# Reshaping a minibinder against a YqcC-like protein

The binder covers a patch of exposed loops and neighbouring helices on its target, a YqcC-like domain-containing protein from Gammaproteobacteria. The surface mixes aromatic and aliphatic side chains with serines and arginines. All structures and binding outcomes here come from computation, not measurement.

Target sequence: MVAVLISQPVPTMTSPQNSQALAQAADCVLAVEQAMRDGGLWHTDVPTPAAMASRTPFCADTLAFTEWLQFIFVPRMRELIETGGPLPSASGIAVMAEAKLTGNSSAENLVIEVLAAFDRLVEREAG

Starting minibinder: SRLRRRLRRVEKREGKFTKEEYVDRLFDVVDEEYDDPELKEIIEELRKDAKEWAKKVSPKLFFGGMIVFWIEMAVEDAIKEVEEKKAKQ

Computed backbone of the complex, before any changes:
Amino acid sequence: MVAVLISQPVPTMTSPQNSQALAQAADCVLAVEQAMRDGGLWHTDVPTPAAMASRTPFCADTLAFTEWLQFIFVPRMRELIETGGPLPSASGIAVMAEAKLTGNSSAENLVIEVLAAFDRLVEREAG
Amino acid sequence: SRLRRRLRRVEKREGKFTKEEYVDRLFDVVDEEYDDPELKEIIEELRKDAKEWAKKVSPKLFFGGMIVFWIEMAVEDAIKEVEEKKAKQ
Repeated sequence: MVAVLISQPVPTMTSPQNSQALAQAADCVLAVEQAMRDGGLWHTDVPTPAAMASRTPFCADTLAFTEWLQFIFVPRMRELIETGGPLPSASGIAVMAEAKLTGNSSAENLVIEVLAAFDRLVEREAG
Repeated sequence: SRLRRRLRRVEKREGKFTKEEYVDRLFDVVDEEYDDPELKEIIEELRKDAKEWAKKVSPKLFFGGMIVFWIEMAVEDAIKEVEEKKAKQ
């Protein structure tokens, strides 16, 4: 434990896979937001602090799935990307989106499609 | 991070473990990574929350990768909470 802080800057600080992966993740996150805005899925009201602080996974007891995407997922992923990662080690958000987005609109289908691309990116980079 | 790699390596064969057993295996890894009693207390609350959620969701949704995703986020938040509390002392 004590030796961790002796690590030096990475001599090969350019990792084409890591930089490319972060750029791809950024594209996915932007596409999720854009699809939601264009399709009327982007909320104007901010959830309460209590709703946002739910300890139920994905705030399933207090937030709609689109609220979780907008107020938790998108901001958290932007922060990870802007700070250089790491990306999550596993992702299955598209499966959750399929279960939660049941209106069968073009906007919902696009969100699912983009989230599937995000899931594939995360799984590829983790493996 | 070391935690992320360890979580990915926990065996998740759907037919081998129940959802609750898989949650416990993931959280045993998390618990091993940290010694702080205050953090361990929060980790145990998160374990309980994850098991309650697991009971309510289909196996497809549960084993689809979202529980590991959520654990990573929740543990990072817990660490920040404990660190901020100590910084005020």

Each round mutates the current lead, the best binder so far, and is judged against it.

## The target's Ser89 loop and nearby hydrophobic patch

In round 1, the binder is altered by p.Arg8Tyr, in helix 1. Its predicted grip on the target is thereby loosened. Arginine rests against target Ser89 and Ala126, whereas tyrosine keeps only Ala126. A rigid ring may suit this edge poorly. The starting design remains the current lead.

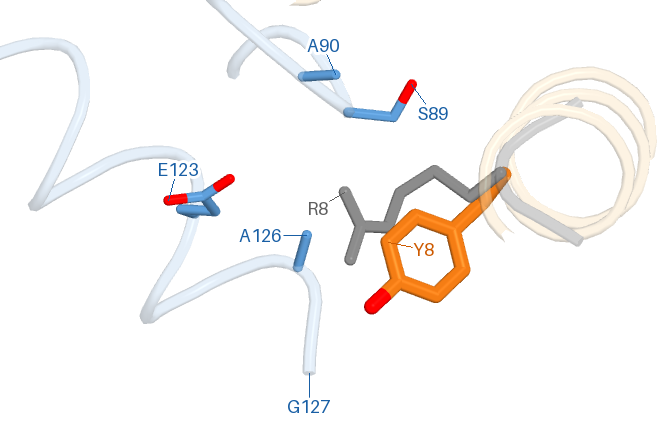
Mutation p.Arg8Tyr near target Ser89 and Ala126, with the old side chain gray, the new one orange and target residues blue. Here and below, any dashes link polar atoms that lie close in one sampled model; a bond that most other predictions lack is treated as absent in the text.

Predicted effect on affinity of round 2's p.Phe69Gln, in helix 4: strongly detrimental. Phenylalanine nestles among target Trp68, Phe73, Met77, Pro88 and Ile93, while glutamine retains only Pro88. A polar amide is presumably a poor partner for such greasy surroundings, and Phe69 stays.

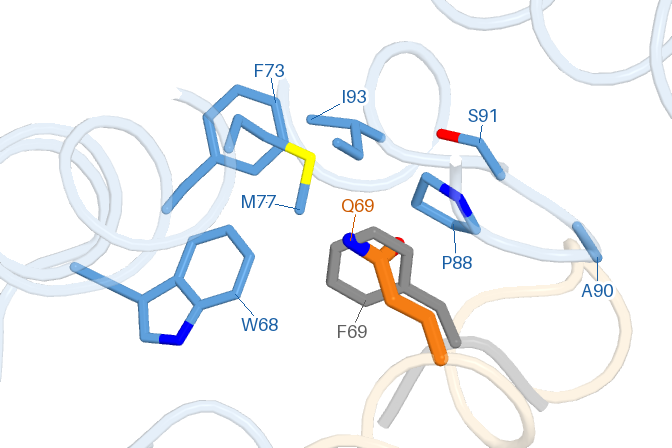
Mutation p.Phe69Gln amid target Trp68, Phe73, Met77, Pro88 and Ile93.

From what the model says, round 3's p.Glu72Ile, also in helix 4, likely diminishes binding. Glutamate hydrogen-bonds to both the backbone and side chain of target Ser89. Isoleucine's side chain cannot do this and finds no lasting contact, which probably explains the loss. Glu72 is kept.

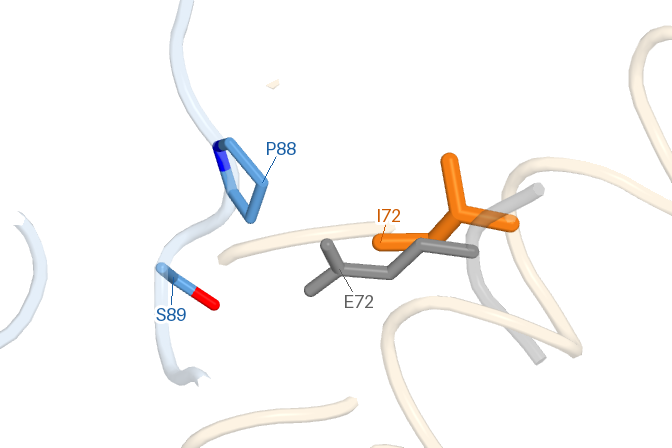
Mutation p.Glu72Ile beside target Pro88 and Ser89.

## The target's Pro57, Phe58 and Arg76

The short version for round 4's p.Trp53Ile, in helix 3: likely much worse binding. Tryptophan spans target Pro57 and Phe58, but isoleucine reaches only Pro57. Binder Met66 also loses target Gly92 and Ile93, despite gains elsewhere. This site appears to need a broad ring, and the mutation is dropped.

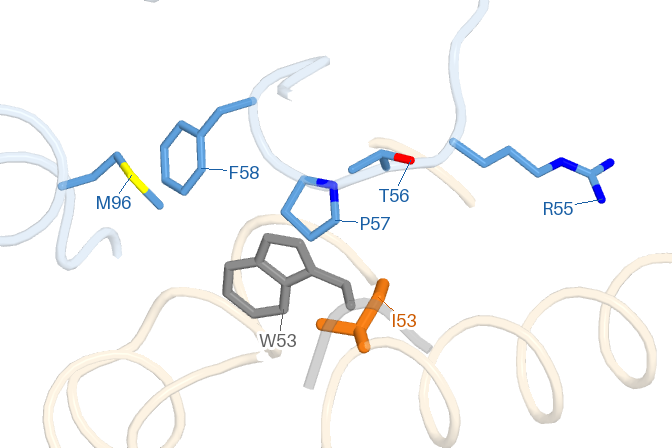
Mutation p.Trp53Ile facing target Pro57 and Phe58.

Round 5 alters helix 4 with p.Met73Gln and p.Glu76Leu, and the modelled grip loosens. Gln73 preserves methionine's contact with target Arg76 and adds a hydrogen bond to it. Binder Glu76 only grazes that arginine, and leucine holds no contact. Removing a nearby negative charge may matter, but the mutations cannot be judged separately. Neither is kept.

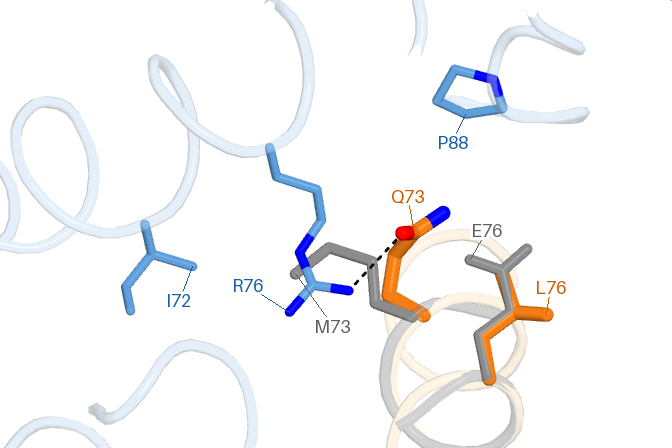
Mutations p.Met73Gln and p.Glu76Leu near target Ile72, Arg76 and Pro88.

Expected effect on affinity of round 6's p.Asp77Trp, in helix 4: strongly detrimental. Aspartate forms a salt bridge with target Arg76, while tryptophan makes no stable target contact. Charge pairing seems to count for more than bulk here, and the current lead stands.

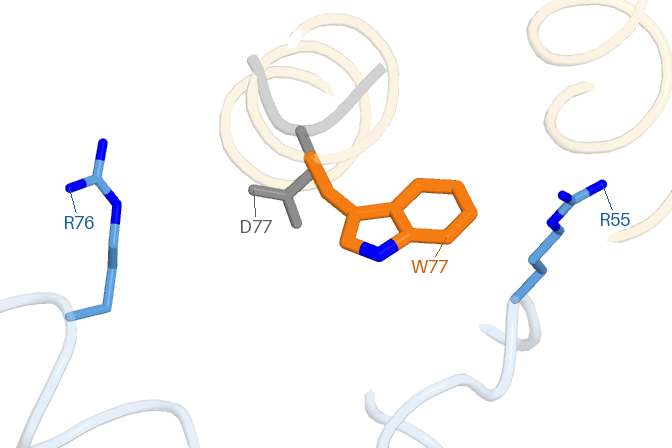
Mutation p.Asp77Trp with target Arg55 and Arg76.

According to the model, round 7's p.Ala50Gln, in helix 3, likely diminishes binding sharply. Alanine just brushes target Pro57, and glutamine presses against it. Meanwhile, binder Trp53 and Trp70 both lose target Phe58 and pick up other neighbours. The longer side chain may push these rings out of place, so Ala50 remains.

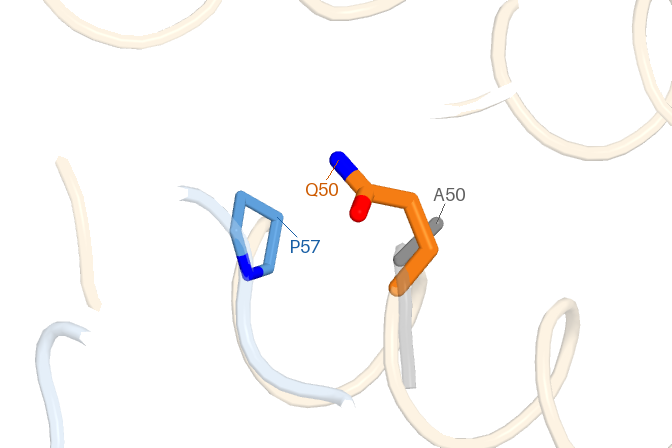
Mutation p.Ala50Gln next to target Pro57.

## The target surface around Phe58, Trp68 and Ser91

The short version for round 8's p.Met66Ala, in helix 4: likely better binding. Methionine touches target Phe58, Gly92, Ile93 and Met96. Alanine keeps only Phe58, but its backbone now hydrogen-bonds to that of target Ser91, which binder Phe69 also reaches. A smaller side chain apparently lets the chains draw closer. This design becomes the current lead.

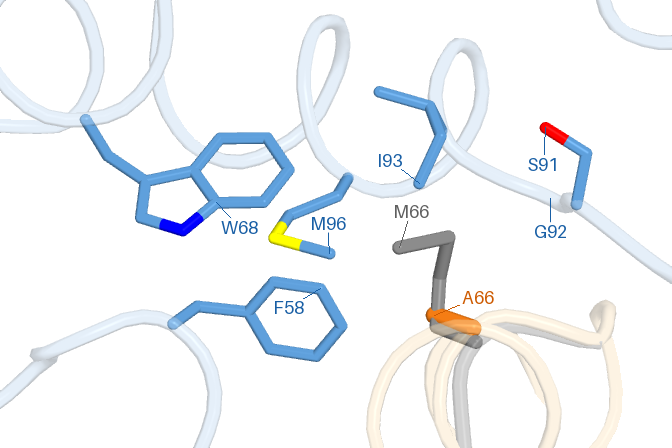
Mutation p.Met66Ala among target Phe58, Ser91, Gly92, Ile93 and Met96.

In round 9, the binder is altered by p.Met73Tyr, and its predicted grip stays about as it was. Tyrosine retains methionine's contact with target Arg76, adds Ile72 and Trp68, and hydrogen-bonds to the latter. The contacts do not explain why this brings no gain. Met73 stays.

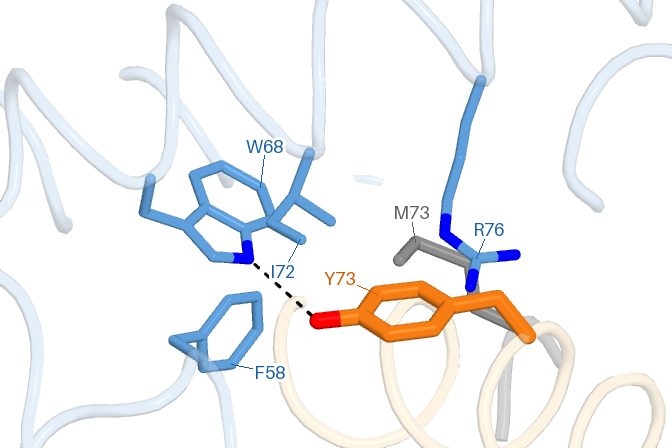
Mutation p.Met73Tyr beside target Trp68, Ile72 and Arg76.

Effect on affinity of round 10's p.Trp53Tyr: essentially none expected. Like tryptophan, tyrosine covers target Pro57 and Phe58. It also reaches Ala60, while binder Ile67 meets target Pro57. One aromatic ring seems able to stand in for the other, and the current lead is unchanged.

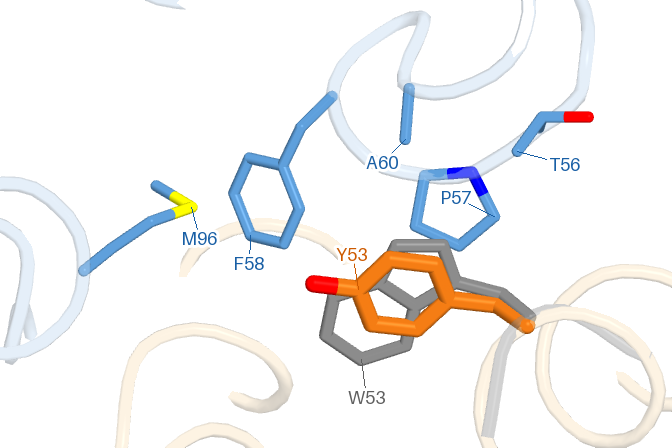
Mutation p.Trp53Tyr near target Pro57, Phe58 and Ala60, with the old binder laid onto the new pose.

From what the model says, round 11's p.Arg8Gly with p.Phe69Leu likely has little effect on binding. In the current lead, Arg8 touches target Ser89 and hydrogen-bonds to the Ala126 backbone; glycine merely skims Ser89. Leu69 gives up target Trp68, Met77 and Ser91 but holds Phe73, Pro88 and Ile93. Unlike glutamine, leucine may preserve enough hydrophobic contact, and Arg8 looks dispensable in this pairing. Neither mutation is adopted.

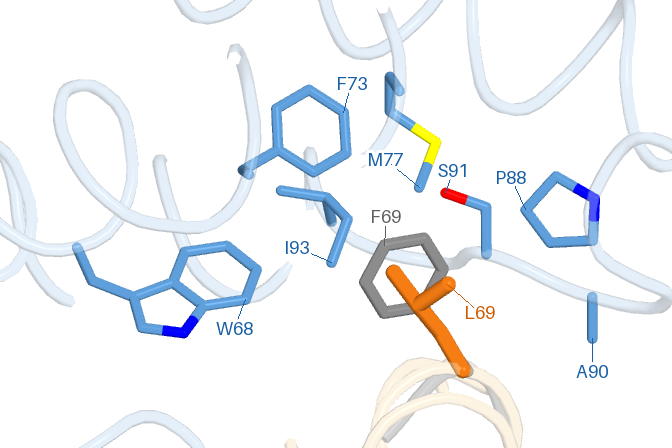
Mutation p.Phe69Leu amid target Trp68, Phe73, Met77, Pro88 and Ile93.

## The target's Arg55 loop and its surroundings

The short version for round 12's p.Glu45Tyr with p.Trp53Phe, both in helix 3: likely much worse binding. Glu45's salt bridge to target Arg55 gives way to simple contact. Phe53 keeps target Pro57 and Phe58 and adds Ala60 and Met96. The lost charge pair is a plausible cause, though neither mutation is tested alone. Both are discarded.

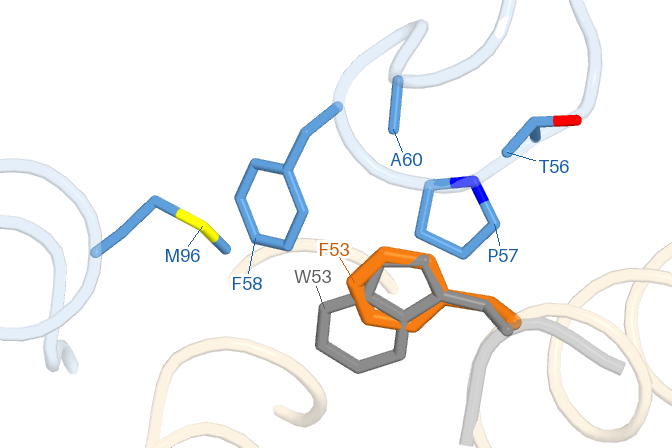
Mutation p.Trp53Phe facing target Pro57, Phe58, Ala60 and Met96.

Round 13 alters the binder with p.Leu46Arg and p.Ala66Gly, leaving its computed grip about the same. In helix 3, Arg46 lies against target Arg55 as leucine does, but brings like charges together. Gly66 loses the backbone hydrogen bond to target Ser91 and only grazes Phe58. New contacts from binder Trp53 and Leu61 might compensate, but the reason is unclear. The current lead stands.

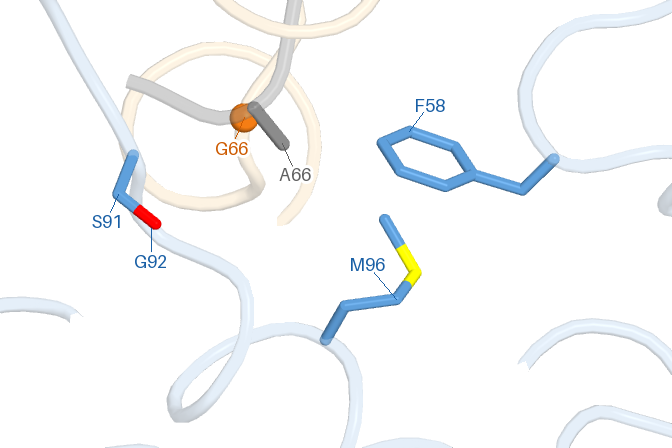
Mutation p.Ala66Gly near target Phe58, Ser91 and Gly92.

Predicted effect on affinity of round 14's p.Ala66His with p.Trp70Leu, both in helix 4: strongly detrimental. His66 touches target Ser91 but loses the backbone hydrogen bond and Phe58. Leu70 still meets target Pro57 and Phe58, with less surface to offer than tryptophan. Crowding at one position, thinner coverage at the other, or both could be responsible. Neither is kept.

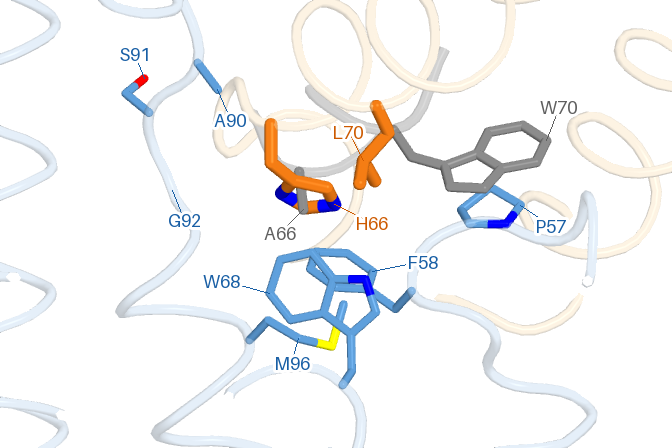
Mutations p.Ala66His and p.Trp70Leu around target Pro57, Phe58 and Ser91.

By the model's account, round 15's p.Asp49Glu, in helix 3, likely enhances binding. Both acids lie against target Arg55, but glutamate also hydrogen-bonds to Thr56, probably thanks to its extra methylene. Binder Ile42 now meets target Arg55, and binder Trp70 meets target Thr56. This design becomes the current lead.

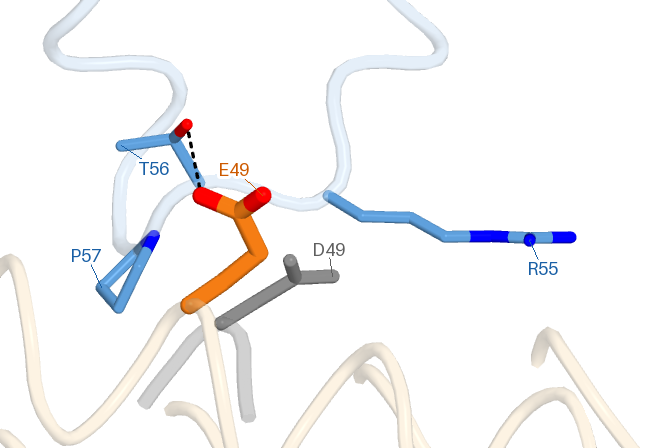
Mutation p.Asp49Glu beside target Arg55, Thr56 and Pro57.

The short version for round 16's p.Trp53Tyr with p.Leu61Tyr: likely better binding. Tyr53 again adds target Ala60 to Pro57 and Phe58. In the loop before helix 4, Tyr61 trades leucine's contact with target Met96 for Val95 and Ala99, while binder Lys60 leaves Val95. Tyr53 alone is neutral in an earlier lead, so the gain may come from Tyr61 or from the combination. Both enter the current lead.

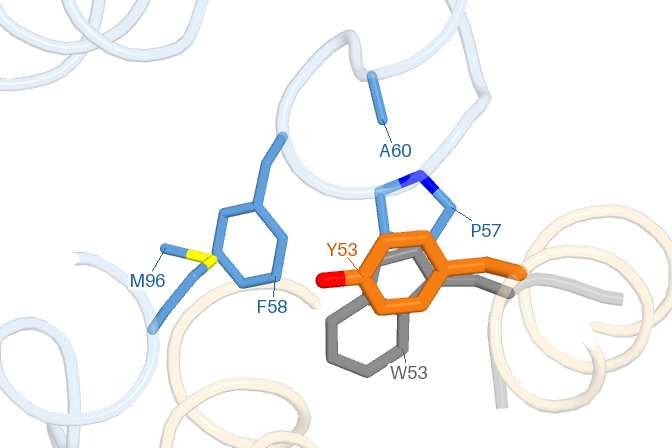
Mutation p.Trp53Tyr against target Pro57, Phe58 and Ala60.

In round 17, the binder is altered by p.Glu49Gly, and its predicted grip loosens. Glycine gives up the hydrogen bond to target Thr56 and makes only glancing contact with Arg55, Thr56 and Pro57. This supports the idea that reach matters here, although glycine may also weaken the helix. Glu49 stays.

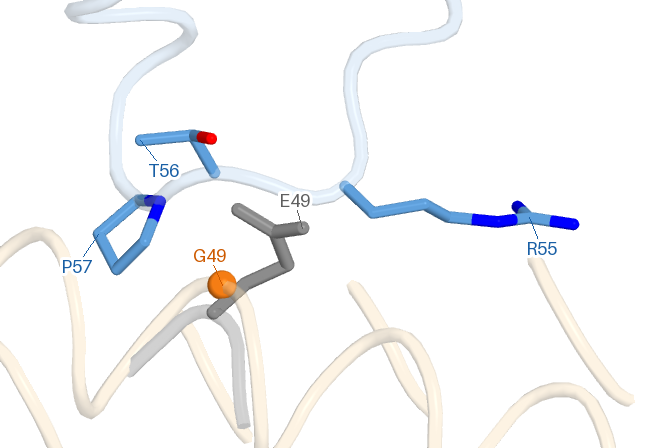
Mutation p.Glu49Gly near target Arg55, Thr56 and Pro57.

## What this target wants from a binder

The best design comes from round 16 and carries p.Asp49Glu, p.Trp53Tyr, p.Leu61Tyr and p.Met66Ala. It is predicted to bind far better than the starting design, and its interface is modelled with confidence.

Final minibinder: SRLRRRLRRVEKREGKFTKEEYVDRLFDVVDEEYDDPELKEIIEELRKEAKEYAKKVSPKYFFGGAIVFWIEMAVEDAIKEVEEKKAKQ

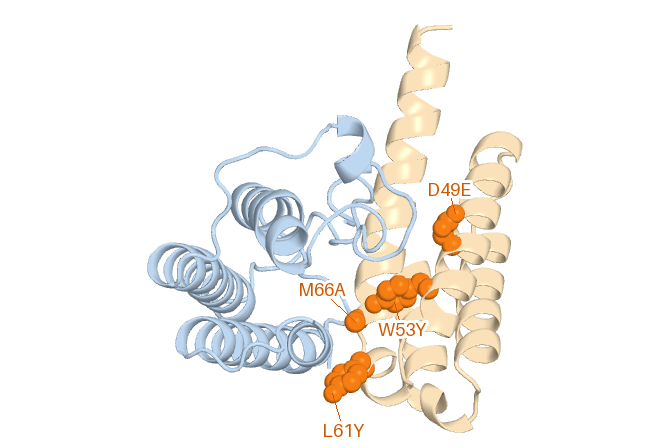
The final complex, with the target pale blue, the binder pale orange and side chains that differ from the start shown as orange spheres.

The predictions favor a hydrophobic residue at binder position 69, facing target Phe73, Pro88 and Ile93, and tryptophan or tyrosine at 53, over target Pro57 and Phe58. The best design also keeps Trp70 on that loop and extends Tyr61 toward target Val95 and Ala99, though neither is tested alone. Small residues are favored at binder positions 50 and 66, where alanine appears to leave room for a close fit.

Around this core, the predictions favor acids: binder Glu72 for target Ser89, binder Asp77 for target Arg76, binder Glu49 for target Thr56 and, less certainly, binder Glu45 for target Arg55. They argue against trading these acids for uncharged residues, placing a polar amide at binder position 69, a small aliphatic side chain at 53 or a ring at 8, and adding bulk at 50 or 66.